The target was C-type lectin domain family 3 member A homolog, C-type lectin domain, from Xenopus laevis, and the binder was a nanobody.

Target sequence: IHKKCYLSFEETKHFHEANEDCIAKGGTLAIPRDSEENNALRDYGKKSLHGSGEFWLGINDMVNEGKFVDVNGVAITYFNWERIPKGGKRKNCALLNQASQGKWVDEVCRSLKKYICE

Starting nanobody sequence: EVQLVESGGGLVQAGDSLRLSCTASGRTLNNHLVAWFRQAPGKEREFVSVILVGNDATDYADSVRGRFSISADSAKNTVYLQMNSLKPEDTAVYYCAVDTTYLVSGYTDPSKYDHWGQGTQVTVSS

In silico complex, binder last:
Amino acid sequence: IHKKCYLSFEETKHFHEANEDCIAKGGTLAIPRDSEENNALRDYGKKSLHGSGEFWLGINDMVNEGKFVDVNGVAITYFNWERIPKGGKRKNCALLNQASQGKWVDEVCRSLKKYICE
Amino acid sequence: EVQLVESGGGLVQAGDSLRLSCTASGRTLNNHLVAWFRQAPGKEREFVSVILVGNDATDYADSVRGRFSISADSAKNTVYLQMNSLKPEDTAVYYCAVDTTYLVSGYTDPSKYDHWGQGTQVTVSS
Repeated sequence: IHKKCYLSFEETKHFHEANEDCIAKGGTLAIPRDSEENNALRDYGKKSLHGSGEFWLGINDMVNEGKFVDVNGVAITYFNWERIPKGGKRKNCALLNQASQGKWVDEVCRSLKKYICE
Repeated sequence: EVQLVESGGGLVQAGDSLRLSCTASGRTLNNHLVAWFRQAPGKEREFVSVILVGNDATDYADSVRGRFSISADSAKNTVYLQMNSLKPEDTAVYYCAVDTTYLVSGYTDPSKYDHWGQGTQVTVSS
């Protein structure tokens, strides 16, 4: 209870808008840094967002295709992809997918998805 | 510095199975792409399979899909390629390669990988 605090939102937003909302609330889109954090985020999202939906992670490769960074532009070194992103598909933002038990999928950043702030 | 050592190659008959191992030293494979490529005489290196170690997402070349299986043991810093239903056209030197840049796209291109093993020979007789 002393590592991360999460706040979930049922309203769907584009990736950028979701992250801006989190920033306005003093945080960022959630960024799992290891498997323990990923599982905690998955479990929180399942309970708080009531089901098996997808929600934004604070992870993207919009600047350099294939080089995934967090929302502060820092390269990430933990991955939990459902499938290895191929690149070249304009799916530059990451979702946590409850249907795959918390694996990540890439998605078009302008898609409307629920989100969790940390 | 990362070093990769392949093992498990040999001479087998068509229909047989082999398991190749790729053990790394100097760097953990965890959270890196590790791929198997193969090269037959006079041919270019051909993508076989890839795994994102720790995450264990995988992909395969169409020519081996359903017959080969890639896996990893992060604790042993080792990636395996289980090759079932081997055919004479699988005859090649098999190389493992790692990308240490955390770049996940382009994994079927040999030029993406910055460290390579020395290879292990697999020969499949009819």

Residues are numbered sequentially along each chain, not by an antibody scheme. The structures and the binding outcomes were both computed rather than measured, and any of them could be wrong.

The first variant carried V104I, in CDR3 of the nanobody. In the starting design, Val104 made a backbone-to-backbone hydrogen bond with the target's Gly66 and sat against Gly66, Phe68, Phe79 and Pro85. Predicted affinity was essentially unchanged, so the starting design remained the current lead. Ile104 kept the backbone hydrogen bond and the contacts with Phe68, Phe79 and Pro85, though its side chain no longer pressed on Gly66. Valine and isoleucine are both branched and hydrophobic, which probably explains why the swap mattered so little.

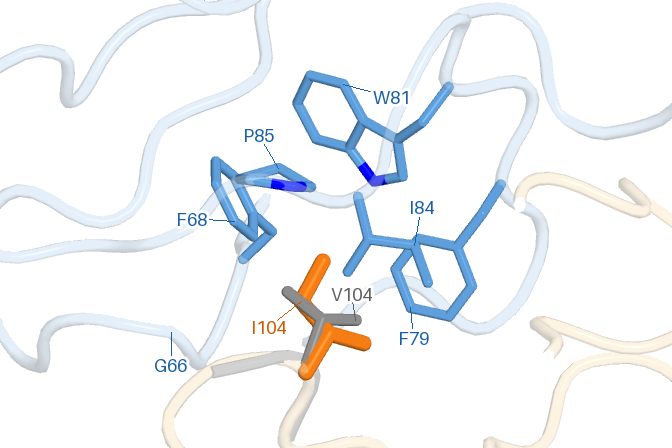
V104I in close-up, with the old side chain in gray, the new one in orange and the target's Gly66, Phe68, Phe79, Trp81, Ile84 and Pro85 in blue. These views use one predicted model apiece and draw its polar contacts as dashes; the text goes by what most predictions agree on, which may be fewer bonds.

Next came S105H, one position along CDR3. Ser105 had only slight contact with the target, grazing Glu65, Gly66, Pro85, Lys86 and Gly87. The mutation was computed to be neutral, and the lead did not change. His105 did rest more firmly on those same five residues, and its side chain hydrogen-bonded to the backbone of Gly66 and Gly87. Elsewhere, however, the nanobody's Asn31 lost its hydrogen bond to the backbone of the target's Thr77. That loss may have offset the gain.

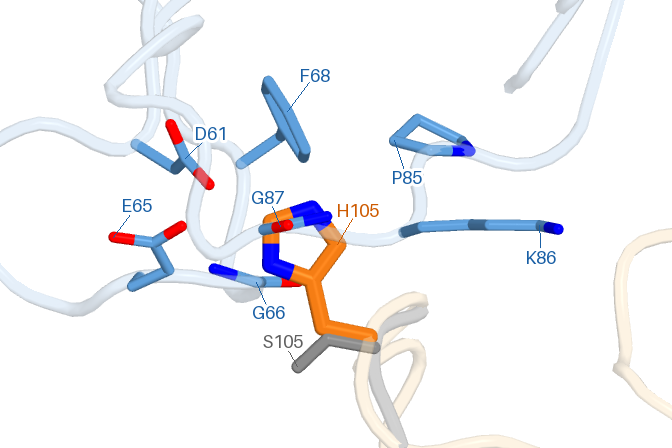
Close-up of S105H, drawn with the target's Asp61, Glu65, Gly66, Phe68, Pro85, Lys86 and Gly87.

The third variant was Y107T, near the end of the same loop's contact region. Tyr107 lay against the target's Ile84 and Lys86. With threonine there, the nanobody was a poorer predicted binder, and the starting design stayed in the lead. Thr107 made only light contact with Ile84 and none with Lys86, while Leu33 and Leu52 of the nanobody also lost their contacts with Ile84. The likely reason is that threonine is too small to replace the broad aromatic ring.

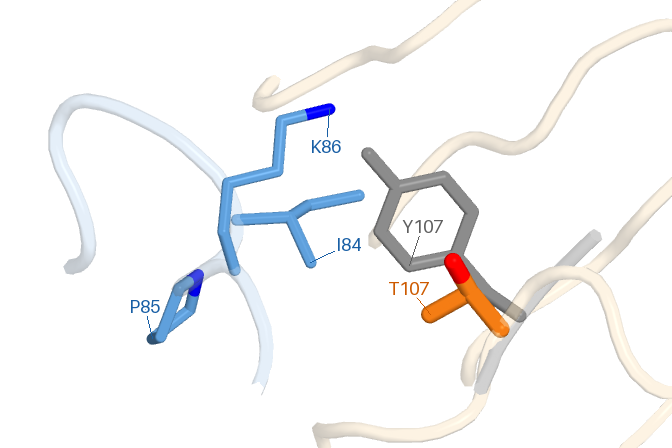
Y107T, shown beside the target's Ile84, Pro85 and Lys86.

A57Q moved the test to CDR2. The small side chain of Ala57 touched the target's Arg83 and Ile84. This mutation was computed to be strongly unfavorable, and it was not carried forward. The model gave no reliable placement for Gln57, so its contacts cannot be described. Glutamine is much larger than alanine and polar, and the site may have no room for it, but that is only an inference.

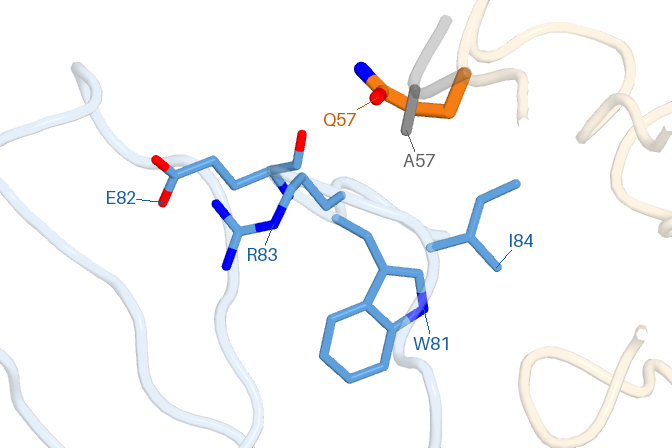
The A57Q site, with the target's Trp81, Glu82, Arg83 and Ile84.

Then G106Y was tried in CDR3, between Ser105 and Tyr107. Gly106, having no side chain, had no steady contact with the target. Predicted affinity rose, and the G106Y variant became the current lead. Tyr106 hydrogen-bonded to the target's Glu65, lay against Glu65 and Gly87, and reached the backbone of Gly88 with another hydrogen bond. Ser105 also gained a hydrogen bond to the backbone of Pro85, while Val104 lost its packing on Gly66. Tyrosine probably helped by bringing both an aromatic surface and a polar hydroxyl to a place that had offered neither.

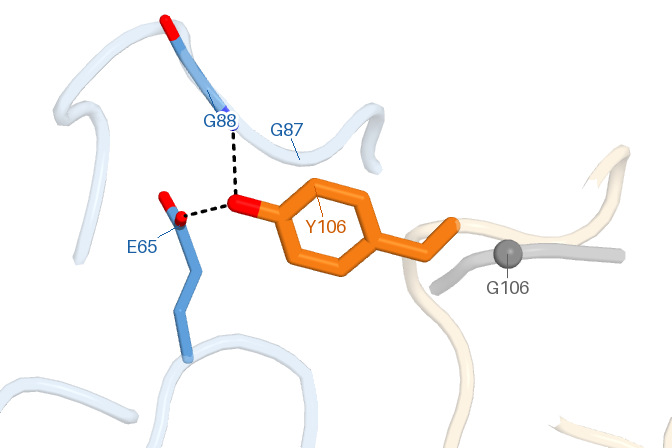
G106Y in close-up with the target's Glu65, Gly87 and Gly88.

V104I was now made in this new lead. Val104 still had its backbone hydrogen bond with the target's Gly66 and its contacts with Phe68, Phe79 and Pro85. The variant came out level with the lead, which was kept. Ile104 preserved all of those contacts and added one with Trp81. The extra contact brought no predicted benefit, perhaps because valine already covered most of this hydrophobic patch.

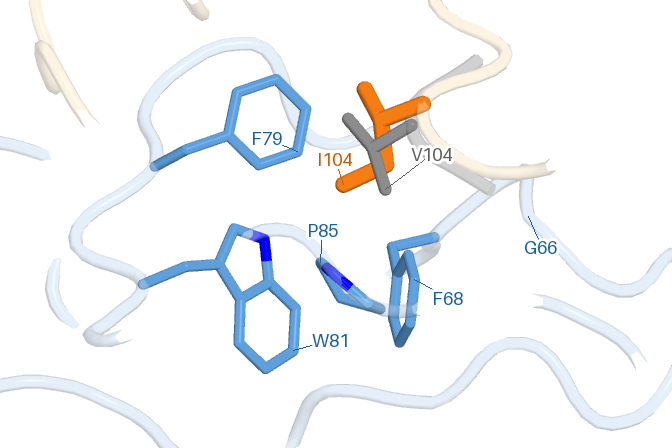
V104I, drawn with the target's Gly66, Phe68, Phe79, Trp81 and Pro85.

T101W placed a large aromatic residue earlier in CDR3. Thr101 had only a glancing contact with the target's Lys67. The tryptophan variant was a poorer predicted binder, leaving the G106Y design in the lead. Trp101 touched Lys67 just as lightly as threonine had, so its added bulk found no new partner. The contacts do not show why the prediction worsened.

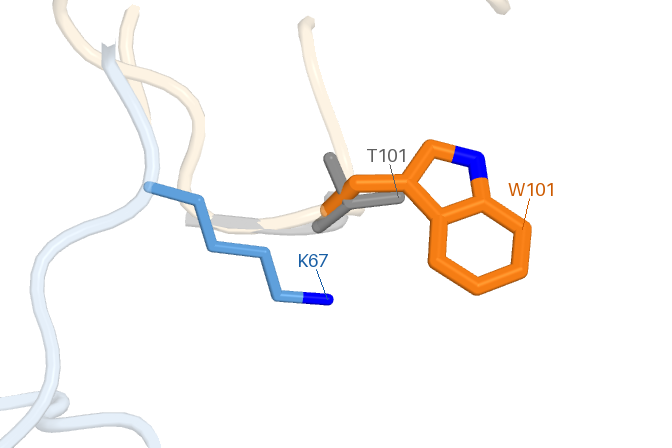
Close-up of T101W near the target's Lys67.

In CDR2, N55G removed a whole side chain. Asn55 had rested on the target's Asn80 and Trp81 and hydrogen-bonded to the backbone of Trp81. Even so, the prediction barely moved, and the lead was retained. Gly55 had no steady contact of its own, but neighboring nanobody residues made new ones: Val50 with Ile84, Leu52 with Trp81 and Ala57 with Arg83. These may have made up for what asparagine had supplied.

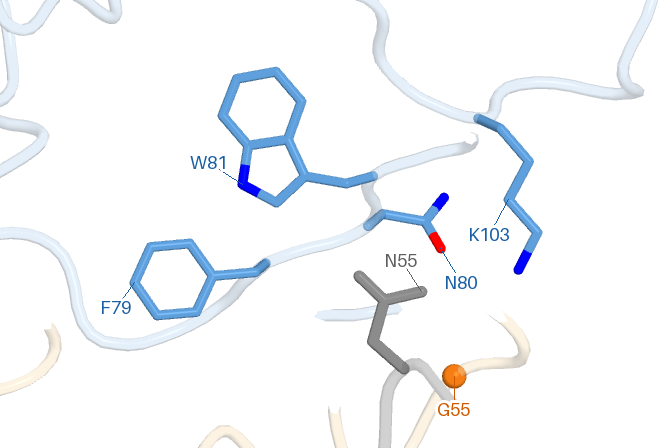
The N55G site, shown with the target's Phe79, Asn80, Trp81 and Lys103.

Y106R returned to the position that had been changed from glycine. In the lead, Tyr106 contacted the target's Glu65 and Gly87 and hydrogen-bonded to Glu65 and to the backbone of Gly88. Predicted affinity fell sharply with arginine, and the lead stood. Although Glu65 is acidic, Arg106 did not settle on it; it only brushed Lys86, which is also positively charged. Asn55 lost its contact with Trp81, and Ser105 lost its hydrogen bond to the backbone of Pro85. A likely reason is that the positive charge was poorly placed beside lysine and the tyrosine's contacts were gone.

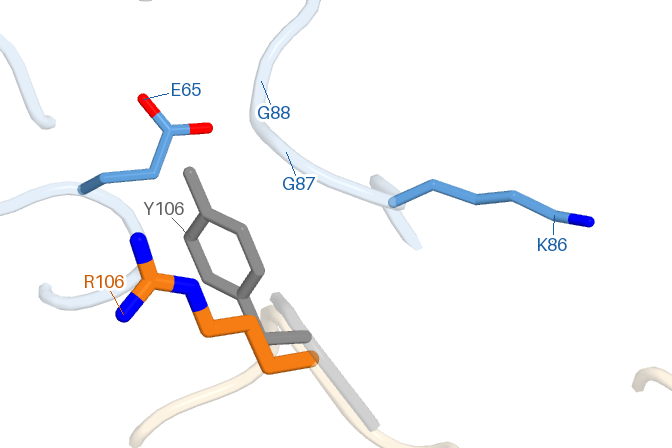
Y106R in close-up, with the target's Glu65, Lys86, Gly87 and Gly88.

S105P was the next variant. In the lead, the side chain of Ser105 hydrogen-bonded to the backbone of the target's Pro85. Proline at this position was computed to be unfavorable, and the mutation was dropped. Pro105 had only weak contact with Pro85, Lys86 and Gly87. Its side chain has no polar group to replace serine's hydrogen bond, which probably contributed to the fall.

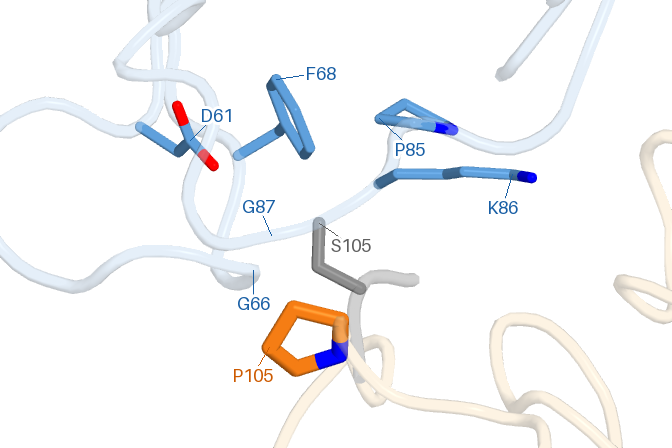
S105P, drawn with the target's Asp61, Gly66, Phe68, Pro85, Lys86 and Gly87.

L52D put an acid into CDR2 where Leu52 had packed against the target's Phe79 and Ile84. The result was a much poorer predicted binder, and the lead was unchanged. Asp52 still touched Ile84 but lost Phe79. Asn55 exchanged its hydrogen bond to the backbone of Trp81 for one to the backbone of Phe79 and stopped packing on Trp81, while Thr101 gained a hydrogen bond to Lys67. That new bond did not rescue the design, plausibly because a charged side chain suits a hydrophobic patch badly.

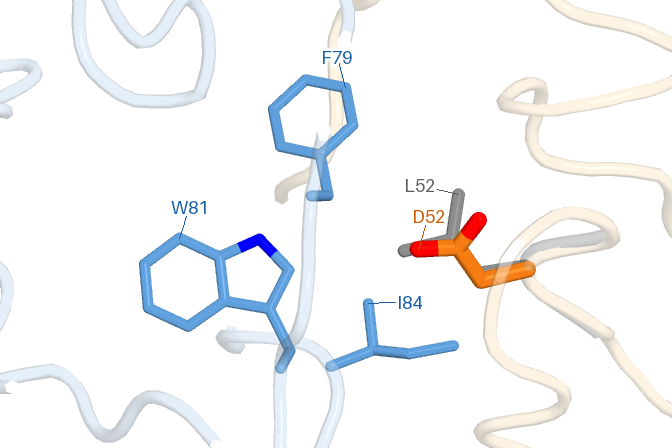
Close-up of L52D beside the target's Phe79, Trp81 and Ile84.

With Y107L, the tyrosine that lay on the target's Ile84 and Lys86 gave way to a hydrophobic residue without a ring. Predicted affinity dropped by a large margin, and the lead held. Leu107 kept contact with Ile84 but not with Lys86. Leu33 and Leu52 lost their contacts with Ile84, and Ser105 lost its hydrogen bond to the backbone of Pro85. Hydrophobic character alone was evidently not enough in the model; the aromatic ring of tyrosine, its hydroxyl or both seem to matter.

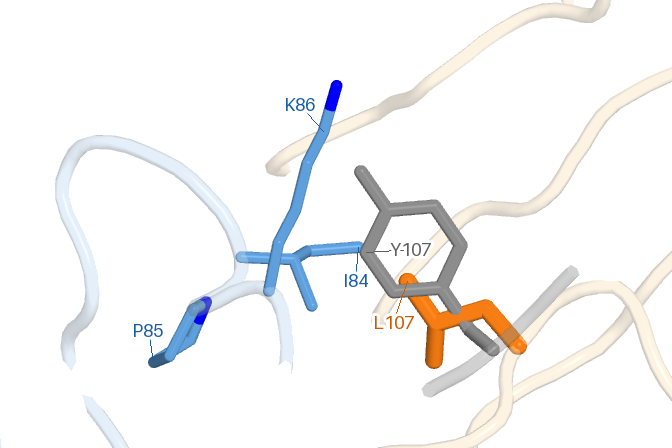
Y107L, with the target's Ile84, Pro85 and Lys86.

Y106T tested a small polar residue in place of the tyrosine that reached the target's Glu65, Gly87 and Gly88. The variant was a poorer predicted binder, and it was set aside. Thr106 made no steady contact with the target, and the hydrogen bond from Ser105 to the backbone of Pro85 disappeared too. Threonine has a hydroxyl, but it is probably too short to do what tyrosine did.

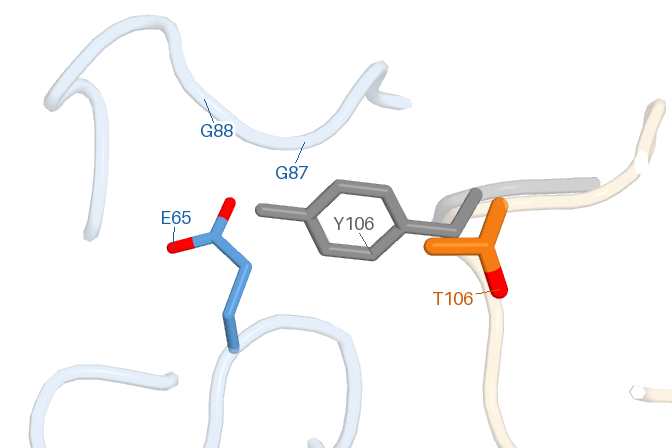
The Y106T site, drawn with the target's Glu65, Gly87 and Gly88.

D99N lay at the start of CDR3, where Asp99 had no steady contact with the target. Predicted affinity rose, and this variant, carrying both G106Y and D99N, became the current lead. Asn99 did not touch the target either. The mutation removed a negative charge while nearly preserving side-chain size, but the contacts do not explain the gain.

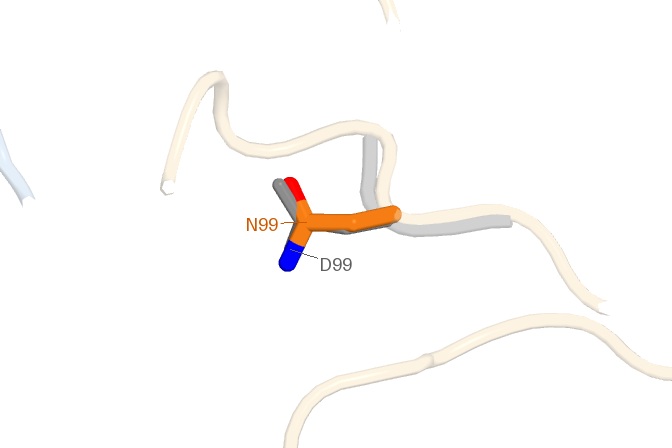
D99N in close-up, with no target residue near enough to be drawn.

N30R added a positive charge in CDR1, at an asparagine without steady contact with the target. The prediction was about the same, and the lead stayed in place. Arg30 made no steady contact either. Tyr107 lost a hydrogen bond to the target's Lys86 that it had made in the lead, with no clear effect on the outcome.

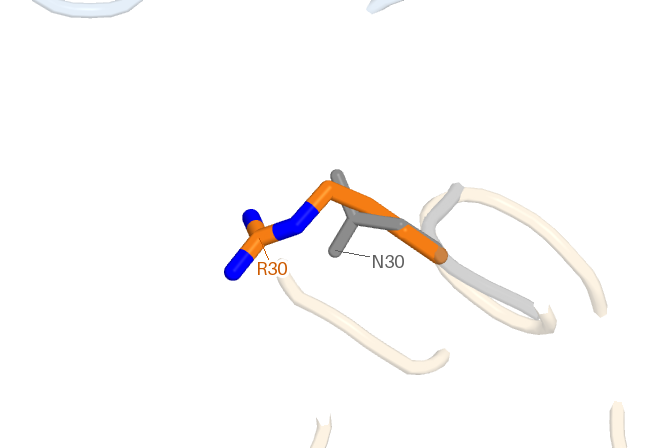
Close-up of N30R, where no target residue is near enough to be drawn.

V104I was then made in the lead carrying D99N. Val104 held the same backbone hydrogen bond with the target's Gly66 and the same contacts with Phe68, Phe79 and Pro85. The two designs were predicted to bind about equally well, so the lead was kept. Ile104 retained those contacts and added Trp81, while Tyr107 lost its hydrogen bond to Lys86. As before, the two similar side chains appeared interchangeable.

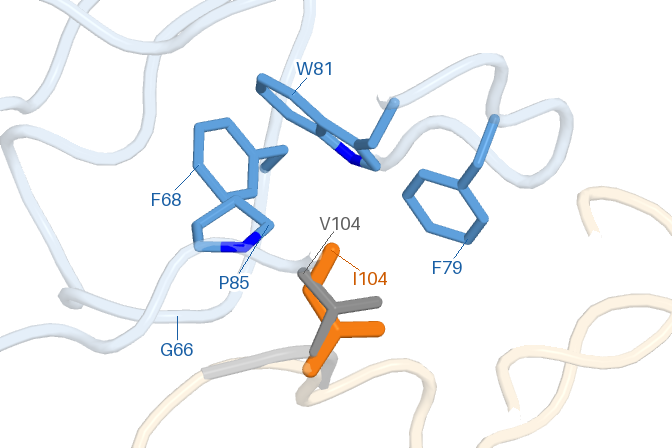
V104I, shown with the target's Gly66, Phe68, Phe79, Trp81 and Pro85.

H32F replaced a CDR1 histidine that had no steady contact with the target. It was computed to make no real difference, and the lead was not replaced. Phe32 made no steady contact either, which fits the flat result.

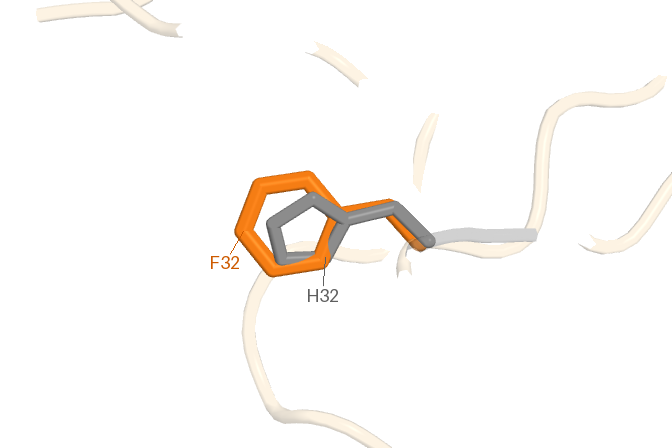
H32F in close-up, with no target residue near enough to be drawn.

The best design overall was therefore the starting nanobody with G106Y + D99N, predicted to be a far better binder than the starting design.

Final nanobody sequence: EVQLVESGGGLVQAGDSLRLSCTASGRTLNNHLVAWFRQAPGKEREFVSVILVGNDATDYADSVRGRFSISADSAKNTVYLQMNSLKPEDTAVYYCAVNTTYLVSYYTDPSKYDHWGQGTQVTVSS

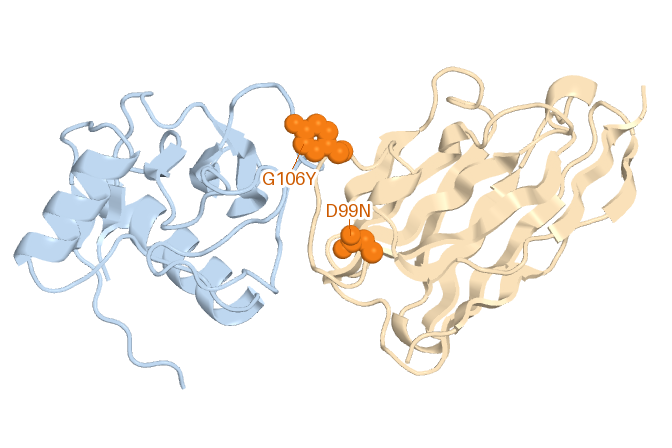
The whole final complex, with the target in pale blue, the nanobody in pale orange and the side chains that differ from the start as orange spheres.

The predictions favor a nanobody that covers the target's hydrophobic patch around Phe79 and Ile84 and also reaches the polar edge formed by Glu65, Lys86, Gly87 and Gly88. Position 107 should stay tyrosine, since both threonine and leucine were predicted to be worse. Position 106 also favors tyrosine: glycine, threonine and arginine all fared worse, with arginine falling furthest. Position 52 wants a hydrophobic side chain rather than an acid, and position 57 a small one, though glutamine was the only alternative tried there.

Position 104 accepts valine or isoleucine, and position 55 tolerates even glycine. At position 105, serine is the safer choice beside Tyr106; proline was worse there, while histidine was neutral but tried only before Tyr106 was present. Asparagine is favored over aspartate at position 99, for reasons the contacts leave open. Asp59, which forms a salt bridge with the target's Lys86, was never varied, nor were Asn31, Leu33, Tyr102 and Leu103, so keeping them is a cautious choice rather than a tested one. What to avoid is charge on the hydrophobic patch, positive charge near Lys86 at position 106, and bulk that gains no new contact, as with tryptophan at position 101.